Mutating a Nanobody Against a Tenacibaculum T9SS Protein

The target was a T9SS C-terminal target domain-containing protein from Tenacibaculum sp.

Target sequence: MNYLWPRILCALLLVTTIMCAQKNKTIKELGAKYNPFRIETKISFKSIRTQAVTLSVINILGKSILIDKITAHKGMNSIAFKHNILSPGMYLYAIETSKEVLSKRFVIK

Starting nanobody, numbered sequentially along the chain: QVQLVESGGGLVQAGGSLRLSCAASGFAFKDVLMAWYRQAPGKEREWVAAIITGGDWTKYADSVKGRFTISRDNAKNTVYLQMNSLKPEDTAVYYCYVQDEDDYWGQGTQVTVSA

Predicted complex (target, then binder):
Amino acid sequence: MNYLWPRILCALLLVTTIMCAQKNKTIKELGAKYNPFRIETKISFKSIRTQAVTLSVINILGKSILIDKITAHKGMNSIAFKHNILSPGMYLYAIETSKEVLSKRFVIK
Amino acid sequence: QVQLVESGGGLVQAGGSLRLSCAASGFAFKDVLMAWYRQAPGKEREWVAAIITGGDWTKYADSVKGRFTISRDNAKNTVYLQMNSLKPEDTAVYYCYVQDEDDYWGQGTQVTVSA
């Protein structure tokens, strides 16, 4: 009986810790919508709260070619940038908040 | 299979230094975002430093700017975090992170900074 109590407490603590770690994500559904028939690419994401967000667009040499800062709203957000002036090739975009940094690749054809 | 193995944590006095290493495998180690995160007891996990392995792009959280340096050795598929001027507030488990279509995390390494 007594040795089961510590095991039950440990299991509850583990579940709580896992749930807290899942709460660390404040930016979800990060993606880019590239259309070669348009001049702009839209970076979209869902934010669980109002927060400052910095977008960086980075070439394969690691140079930031664009930096944009916005206040994201709770819910879906988008940031547009002109891709038609960029050379064809692979790029990365990075989203920074106070708590996290995320990135994804995209290709300009 | 993506694997990240952290090392270099330990106990150090305030004002001291540590160097963390993250050995990476299972993905192409170029043109990806890698980062160090940390989580103190009872707090949310937070990013500390980030690097894109294809160039000179690095970023730091305000709380560590000027004290911590992220770097990489692409020949060894390894990212480093040099931590200088350590403070008790830097006490946390430090996690290596890579984003390669999905999020991948290392096991974490404990850093404890005593007064």

Every structure and binding outcome described here was predicted by computation, not measured.

1. Predicted binding by the I52L + D56N variant resembled that of the starting design, which was retained. In the binder's CDR2, I52 had rested against target I58 and L92, whereas leucine reached only L92. N56 gained a backbone hydrogen bond to target L61, while binder W57 lost one to target G62. The gains and losses may have cancelled.

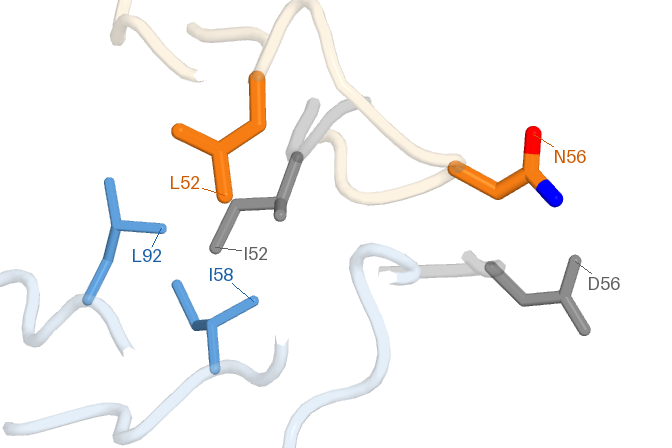
I52L + D56N near target I58 and L92, with old side chains in gray, new ones in orange and target residues in blue. In every panel, a dashed line is a polar contact in that particular model; the discussion ignores those that don't recur across predictions.

2. W57L seemed to diminish predicted affinity greatly and was discarded. This CDR2 tryptophan had lain against target I58 and A94 and formed hydrogen bonds with S64 and the G62 backbone. The leucine variant could not be placed reliably on the target. Leucine offers neither a broad ring nor a side-chain hydrogen-bond donor, and either loss could have mattered.

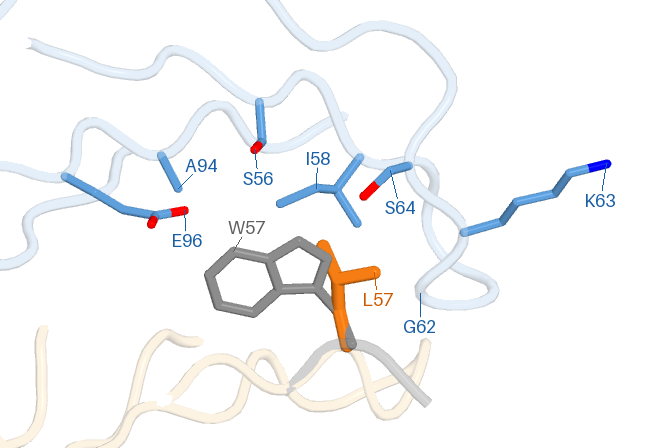
W57L, superimposed on the earlier design's pose, near target I58, G62, S64 and A94.

3. With L33D + G55A, predicted affinity fell far below that of the starting design, and both mutations were dropped. L33 in CDR1 had contacted target V101 and S103, while G55 in CDR2 had only grazed target L61 and G62. No dependable binding arrangement emerged. Burying a charge beside valine is a plausible cost, although the alanine's effect could not be separated.

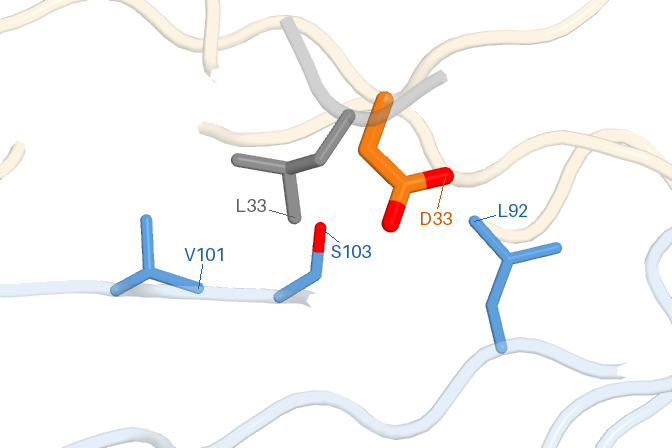
L33D, superimposed on the earlier design's pose, near target L92, V101 and S103.

4. Modelled binding by L33V + Y97H was close to that of the starting design, which stayed in place. The shorter V33 kept target S103 but lost V101, and binder I52 picked up target G62. Binder position 97, in CDR3, was marginal to the interface as either tyrosine or histidine. A smaller hydrophobic residue at 33 thus appeared tolerable in this setting.

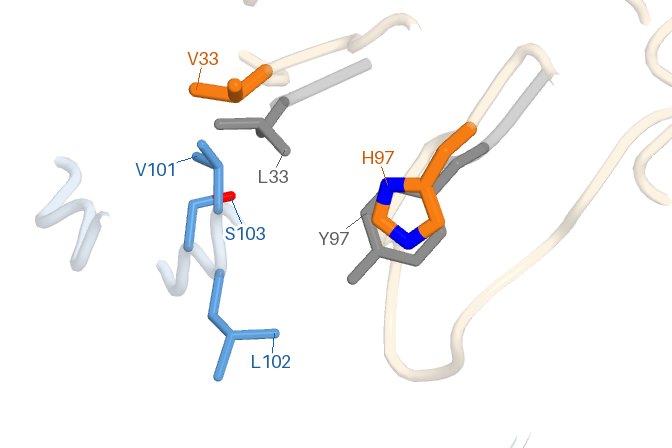
L33V + Y97H near target V101, L102 and S103.

5. D103Q was predicted to weaken binding and was not kept. D103 in CDR3 had formed a salt bridge with target K25, and the glutamine variant had no well-defined position on the target. Glutamine is polar but neutral, so the result suggested that the negative charge itself was useful opposite this lysine.

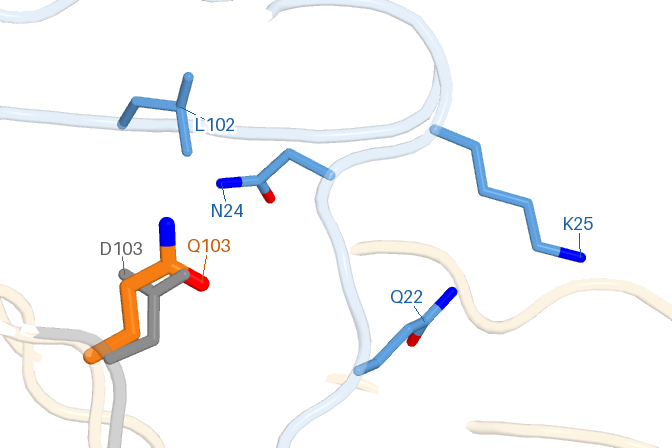
D103Q near target Q22, N24, K25 and L102.

6. G55V + K59Y lowered computed affinity relative to the starting design and was set aside. In CDR2, G55 had made little contact, while K59 had lain against target E96. The variant's placement was uncertain. Removing a positive charge beside a glutamate may have hurt, but so may restricting the loop by replacing its flexible glycine.

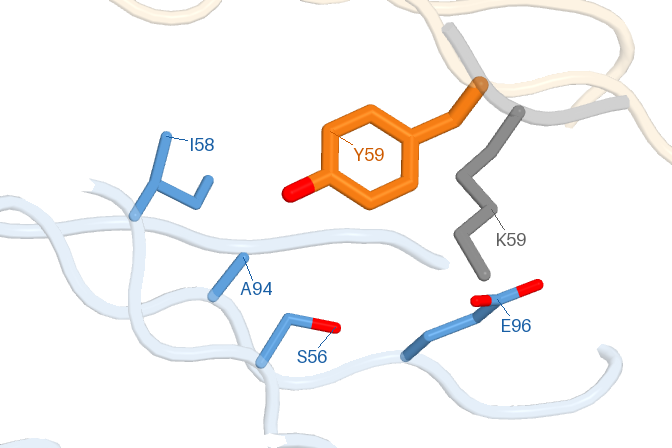
K59Y near target S56, I58, A94 and E96.

7. Predicted binding by A35L + W57L trailed that of the starting design by a wide margin, and the pair was rejected. A35 in CDR1 had only brushed target V101, and no trustworthy model showed what leucine did there. Since W57L alone had been very damaging, losing the tryptophan was probably explanation enough.

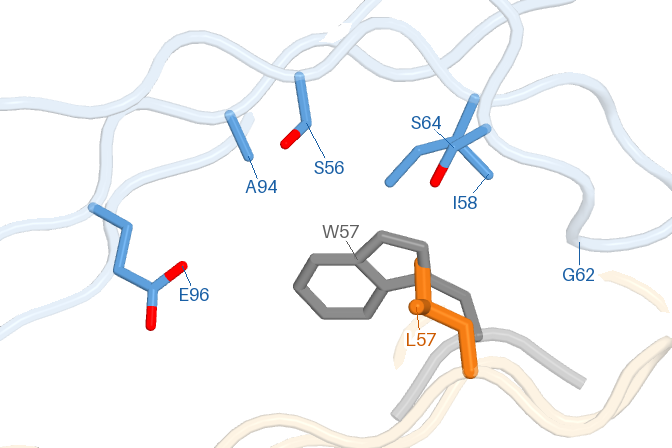
W57L near target S56, I58, G62, S64, A94 and E96.

8. D100E seemed to leave predicted affinity intact, and the starting design remained the best so far. The CDR3 aspartate had been at the edge of contact with target R105, and the longer glutamate found no consistent partner. Exchanging one acid for another apparently cost little where so little contact existed.

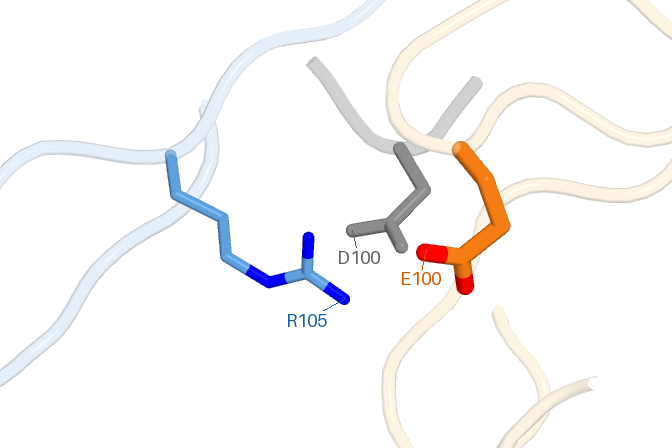
D100E near target R105.

9. With Q99V, computed affinity decreased sharply, so the mutation was abandoned. Q99 in CDR3 had touched target L102 and S103 and hydrogen-bonded to the S103 backbone. The valine variant did not settle into a credible complex. A branched, nonpolar side chain probably suited this exposed strand backbone poorly, since it could supply no hydrogen bond.

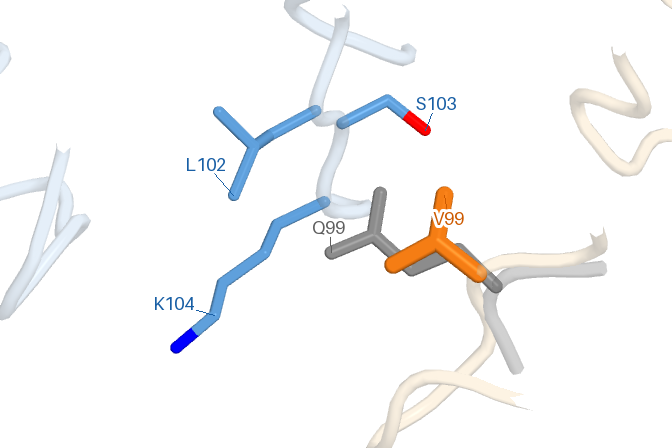
Q99V near target L102, S103 and K104.

10. Predicted binding by D31Y + D103E surpassed that of the starting design, making this the best design so far. D31 in CDR1 had offered only a backbone hydrogen bond to target R105. Tyrosine kept it, nestled against target N59, I60, M90, Y91 and L92, and hydrogen-bonded to the backbone of I58, N59, I60 and L92. Binder E103 formed salt bridges with target K23 as well as K25, although binder Q99 lost its bond to target S103. An aromatic ring on a largely hydrophobic patch and a longer acid among lysines could both have contributed.

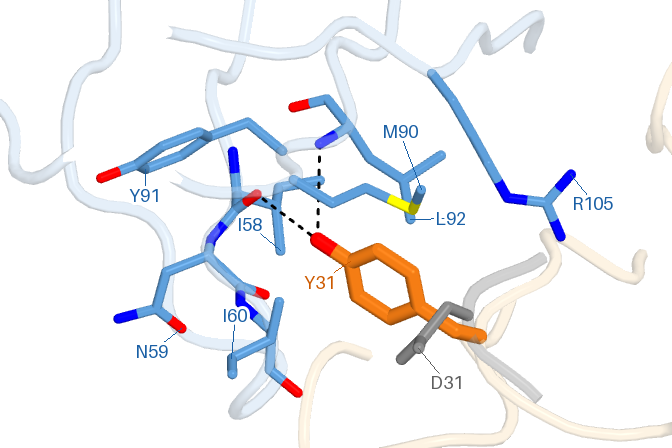
D31Y near target I58, N59, I60, M90, Y91, L92 and R105.

11. Y31D + W57Y appeared to reduce predicted affinity severely and was not carried forward. It removed both the binder's new tyrosine and the tryptophan facing target I58, S64 and A94, leaving no reliable model of the complex. Because the starting design had been placed successfully with D31, tyrosine may have been a poor substitute at 57, but that mutation was not tested alone.

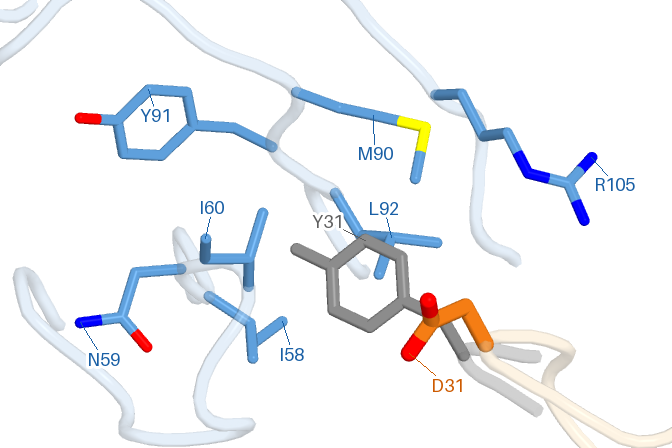
Y31D near target I58, N59, I60, M90, Y91, L92 and R105.

12. With G55Y + Q99N, modelled affinity increased, and this variant became the best design so far. Where glycine had scarcely reached the target, Y55 covered target I58, I60, L61, G62 and L92 and hydrogen-bonded to the I60 backbone. Binder N99 touched target L102 and restored the bond to the S103 backbone. Meanwhile, binder Y31 lost its interactions with target I58 and N59, suggesting that the tyrosines competed for space. The gain could have come from either mutation.

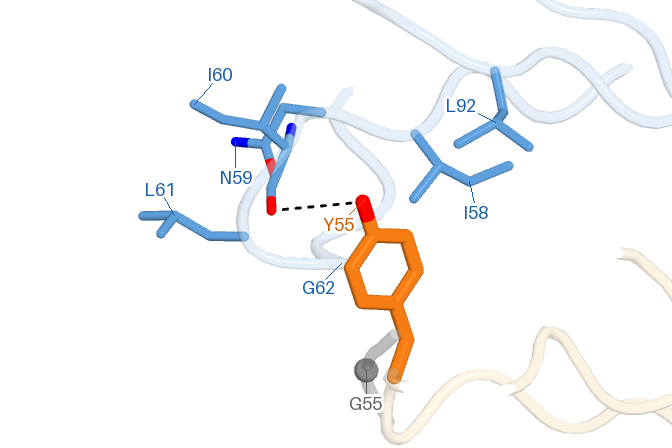
G55Y near target I58, N59, I60, L61, G62 and L92.

13. Computed binding by Y55G + D100T fell short of the best design so far, so neither mutation was kept. Glycine gave up most contact with the target's I60–G62 loop, although binder Y31 recovered target I58 and N59. Binder D100 had by now formed a salt bridge with target R105, which threonine could not maintain, and the bridge from framework E44 to target R49 also vanished. Lost packing and lost charge pairing were both plausible causes.

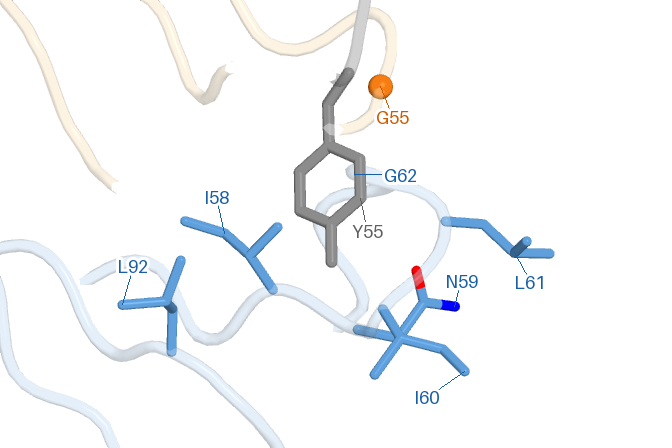
Y55G near target I58, N59, I60, L61, G62 and L92.

14. Y55T was predicted to enhance affinity and gave the new best design so far. Threonine still touched target I60, L61 and G62, but gave up I58, L92 and the hydrogen bond to I60. In exchange, binder Y31 gained contact with target I60 and M90, and binder W57 with target G62. The smaller residue probably supported the target loop while letting the neighboring aromatic rings seat better.

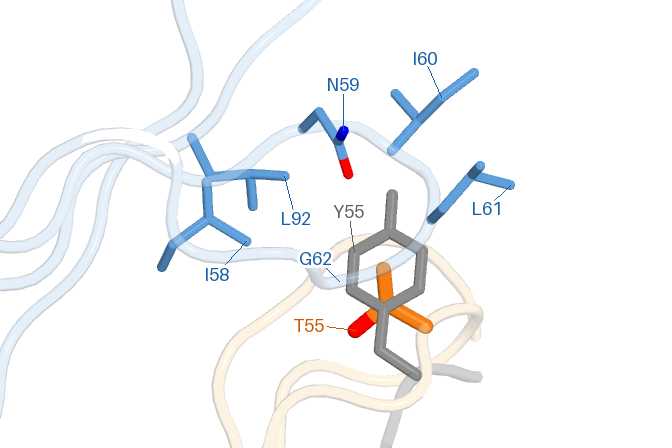
Y55T near target I58, N59, I60, L61, G62 and L92.

15. W57F + D100Y decreased predicted affinity relative to the best design so far and was discarded. F57 retained target I58 and G62 but lost A94 and, lacking the indole nitrogen, the hydrogen bond to S64. Binder Y100 only skimmed target R105 in place of a salt bridge, and binder Y31 lost its backbone bond to that arginine. Either mutation could have accounted for the decline.

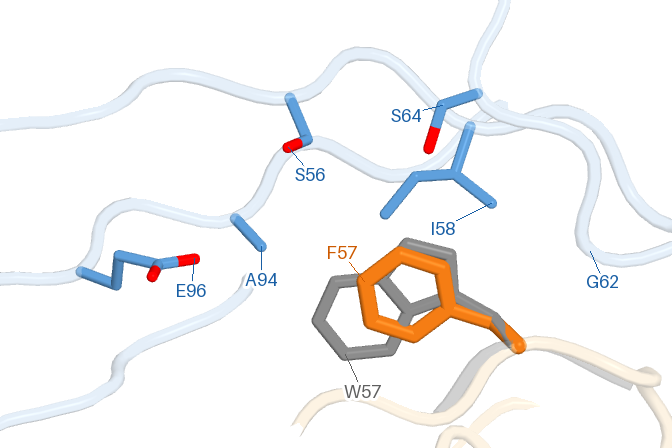
W57F near target S56, I58, G62, S64, A94 and E96.

16. Modelled binding by L33V + K59L lagged far behind the best design so far, which was retained. Binder L59 still touched target E96 but could not form lysine's salt bridge. Binder V33, Y37 and A50 all lost contact with target V101, and binder W47 lost a hydrogen bond to the backbone of target E100. The earlier tolerance of L33V cast suspicion on K59L, although the background had changed and the mutations may have acted together.

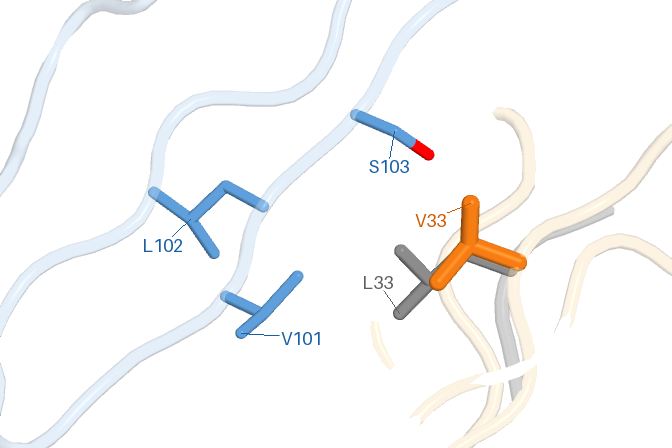
L33V near target V101, L102 and S103.

17. K59H seemed to leave predicted affinity about the same and was not adopted. Histidine stayed against target E96 and replaced the salt bridge with a hydrogen bond. A suitable polar partner for this glutamate therefore appeared sufficient, even without a full positive charge.

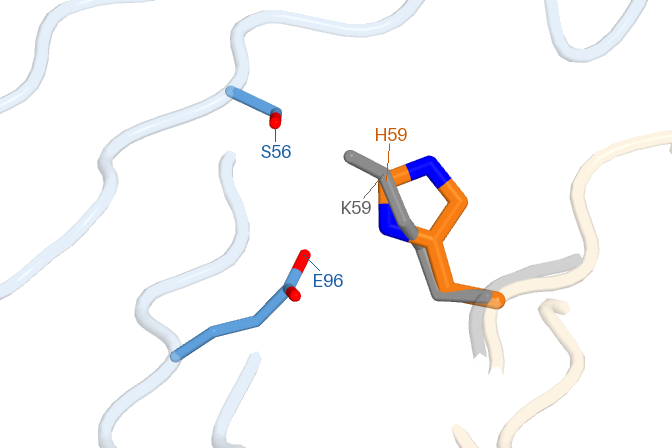
K59H near target S56 and E96.

The best design overall was variant 14, which differed from the start by D31Y + G55T + Q99N + D103E. It was predicted to bind far better than the starting nanobody, with a confidently modelled interface.

Final sequence: QVQLVESGGGLVQAGGSLRLSCAASGFAFKYVLMAWYRQAPGKEREWVAAIITGTDWTKYADSVKGRFTISRDNAKNTVYLQMNSLKPEDTAVYYCYVNDEDEYWGQGTQVTVSA

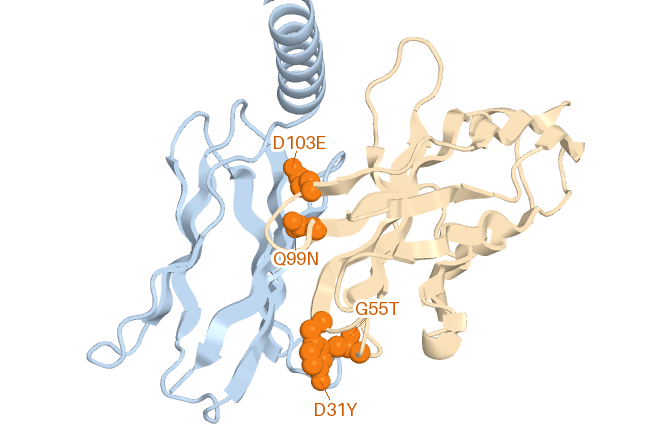
The final complex, with the target in pale blue, the binder in pale orange and side chains that differ from the start as orange spheres.

For this target, the predictions favored hydrophobic coverage flanked by polar partners. Binder W57 suited target I58, S64 and A94, and every variant replacing it fared worse. Binder Y31 covered target I60 and M90, I52 met target L92, and a modest threonine at 55 served the target's I60–G62 loop better than tyrosine. Binder L33, A50 and framework Y37 and W47 gathered around target V101, while framework E44 and E46 paired with target R49 and K99.

Among the polar positions, the predictions favored an amide at binder 99 for the target S103 backbone, acids at binder 100 and 101 for target R105, an acid at binder 103 for target K25, and lysine or histidine at binder 59 for target E96. They argued against replacing W57, placing valine at 99 or neutralizing 103. On weaker evidence from paired mutations, they also disfavored aspartate at 33, leucine or tyrosine at 59, and removing the charge at 100.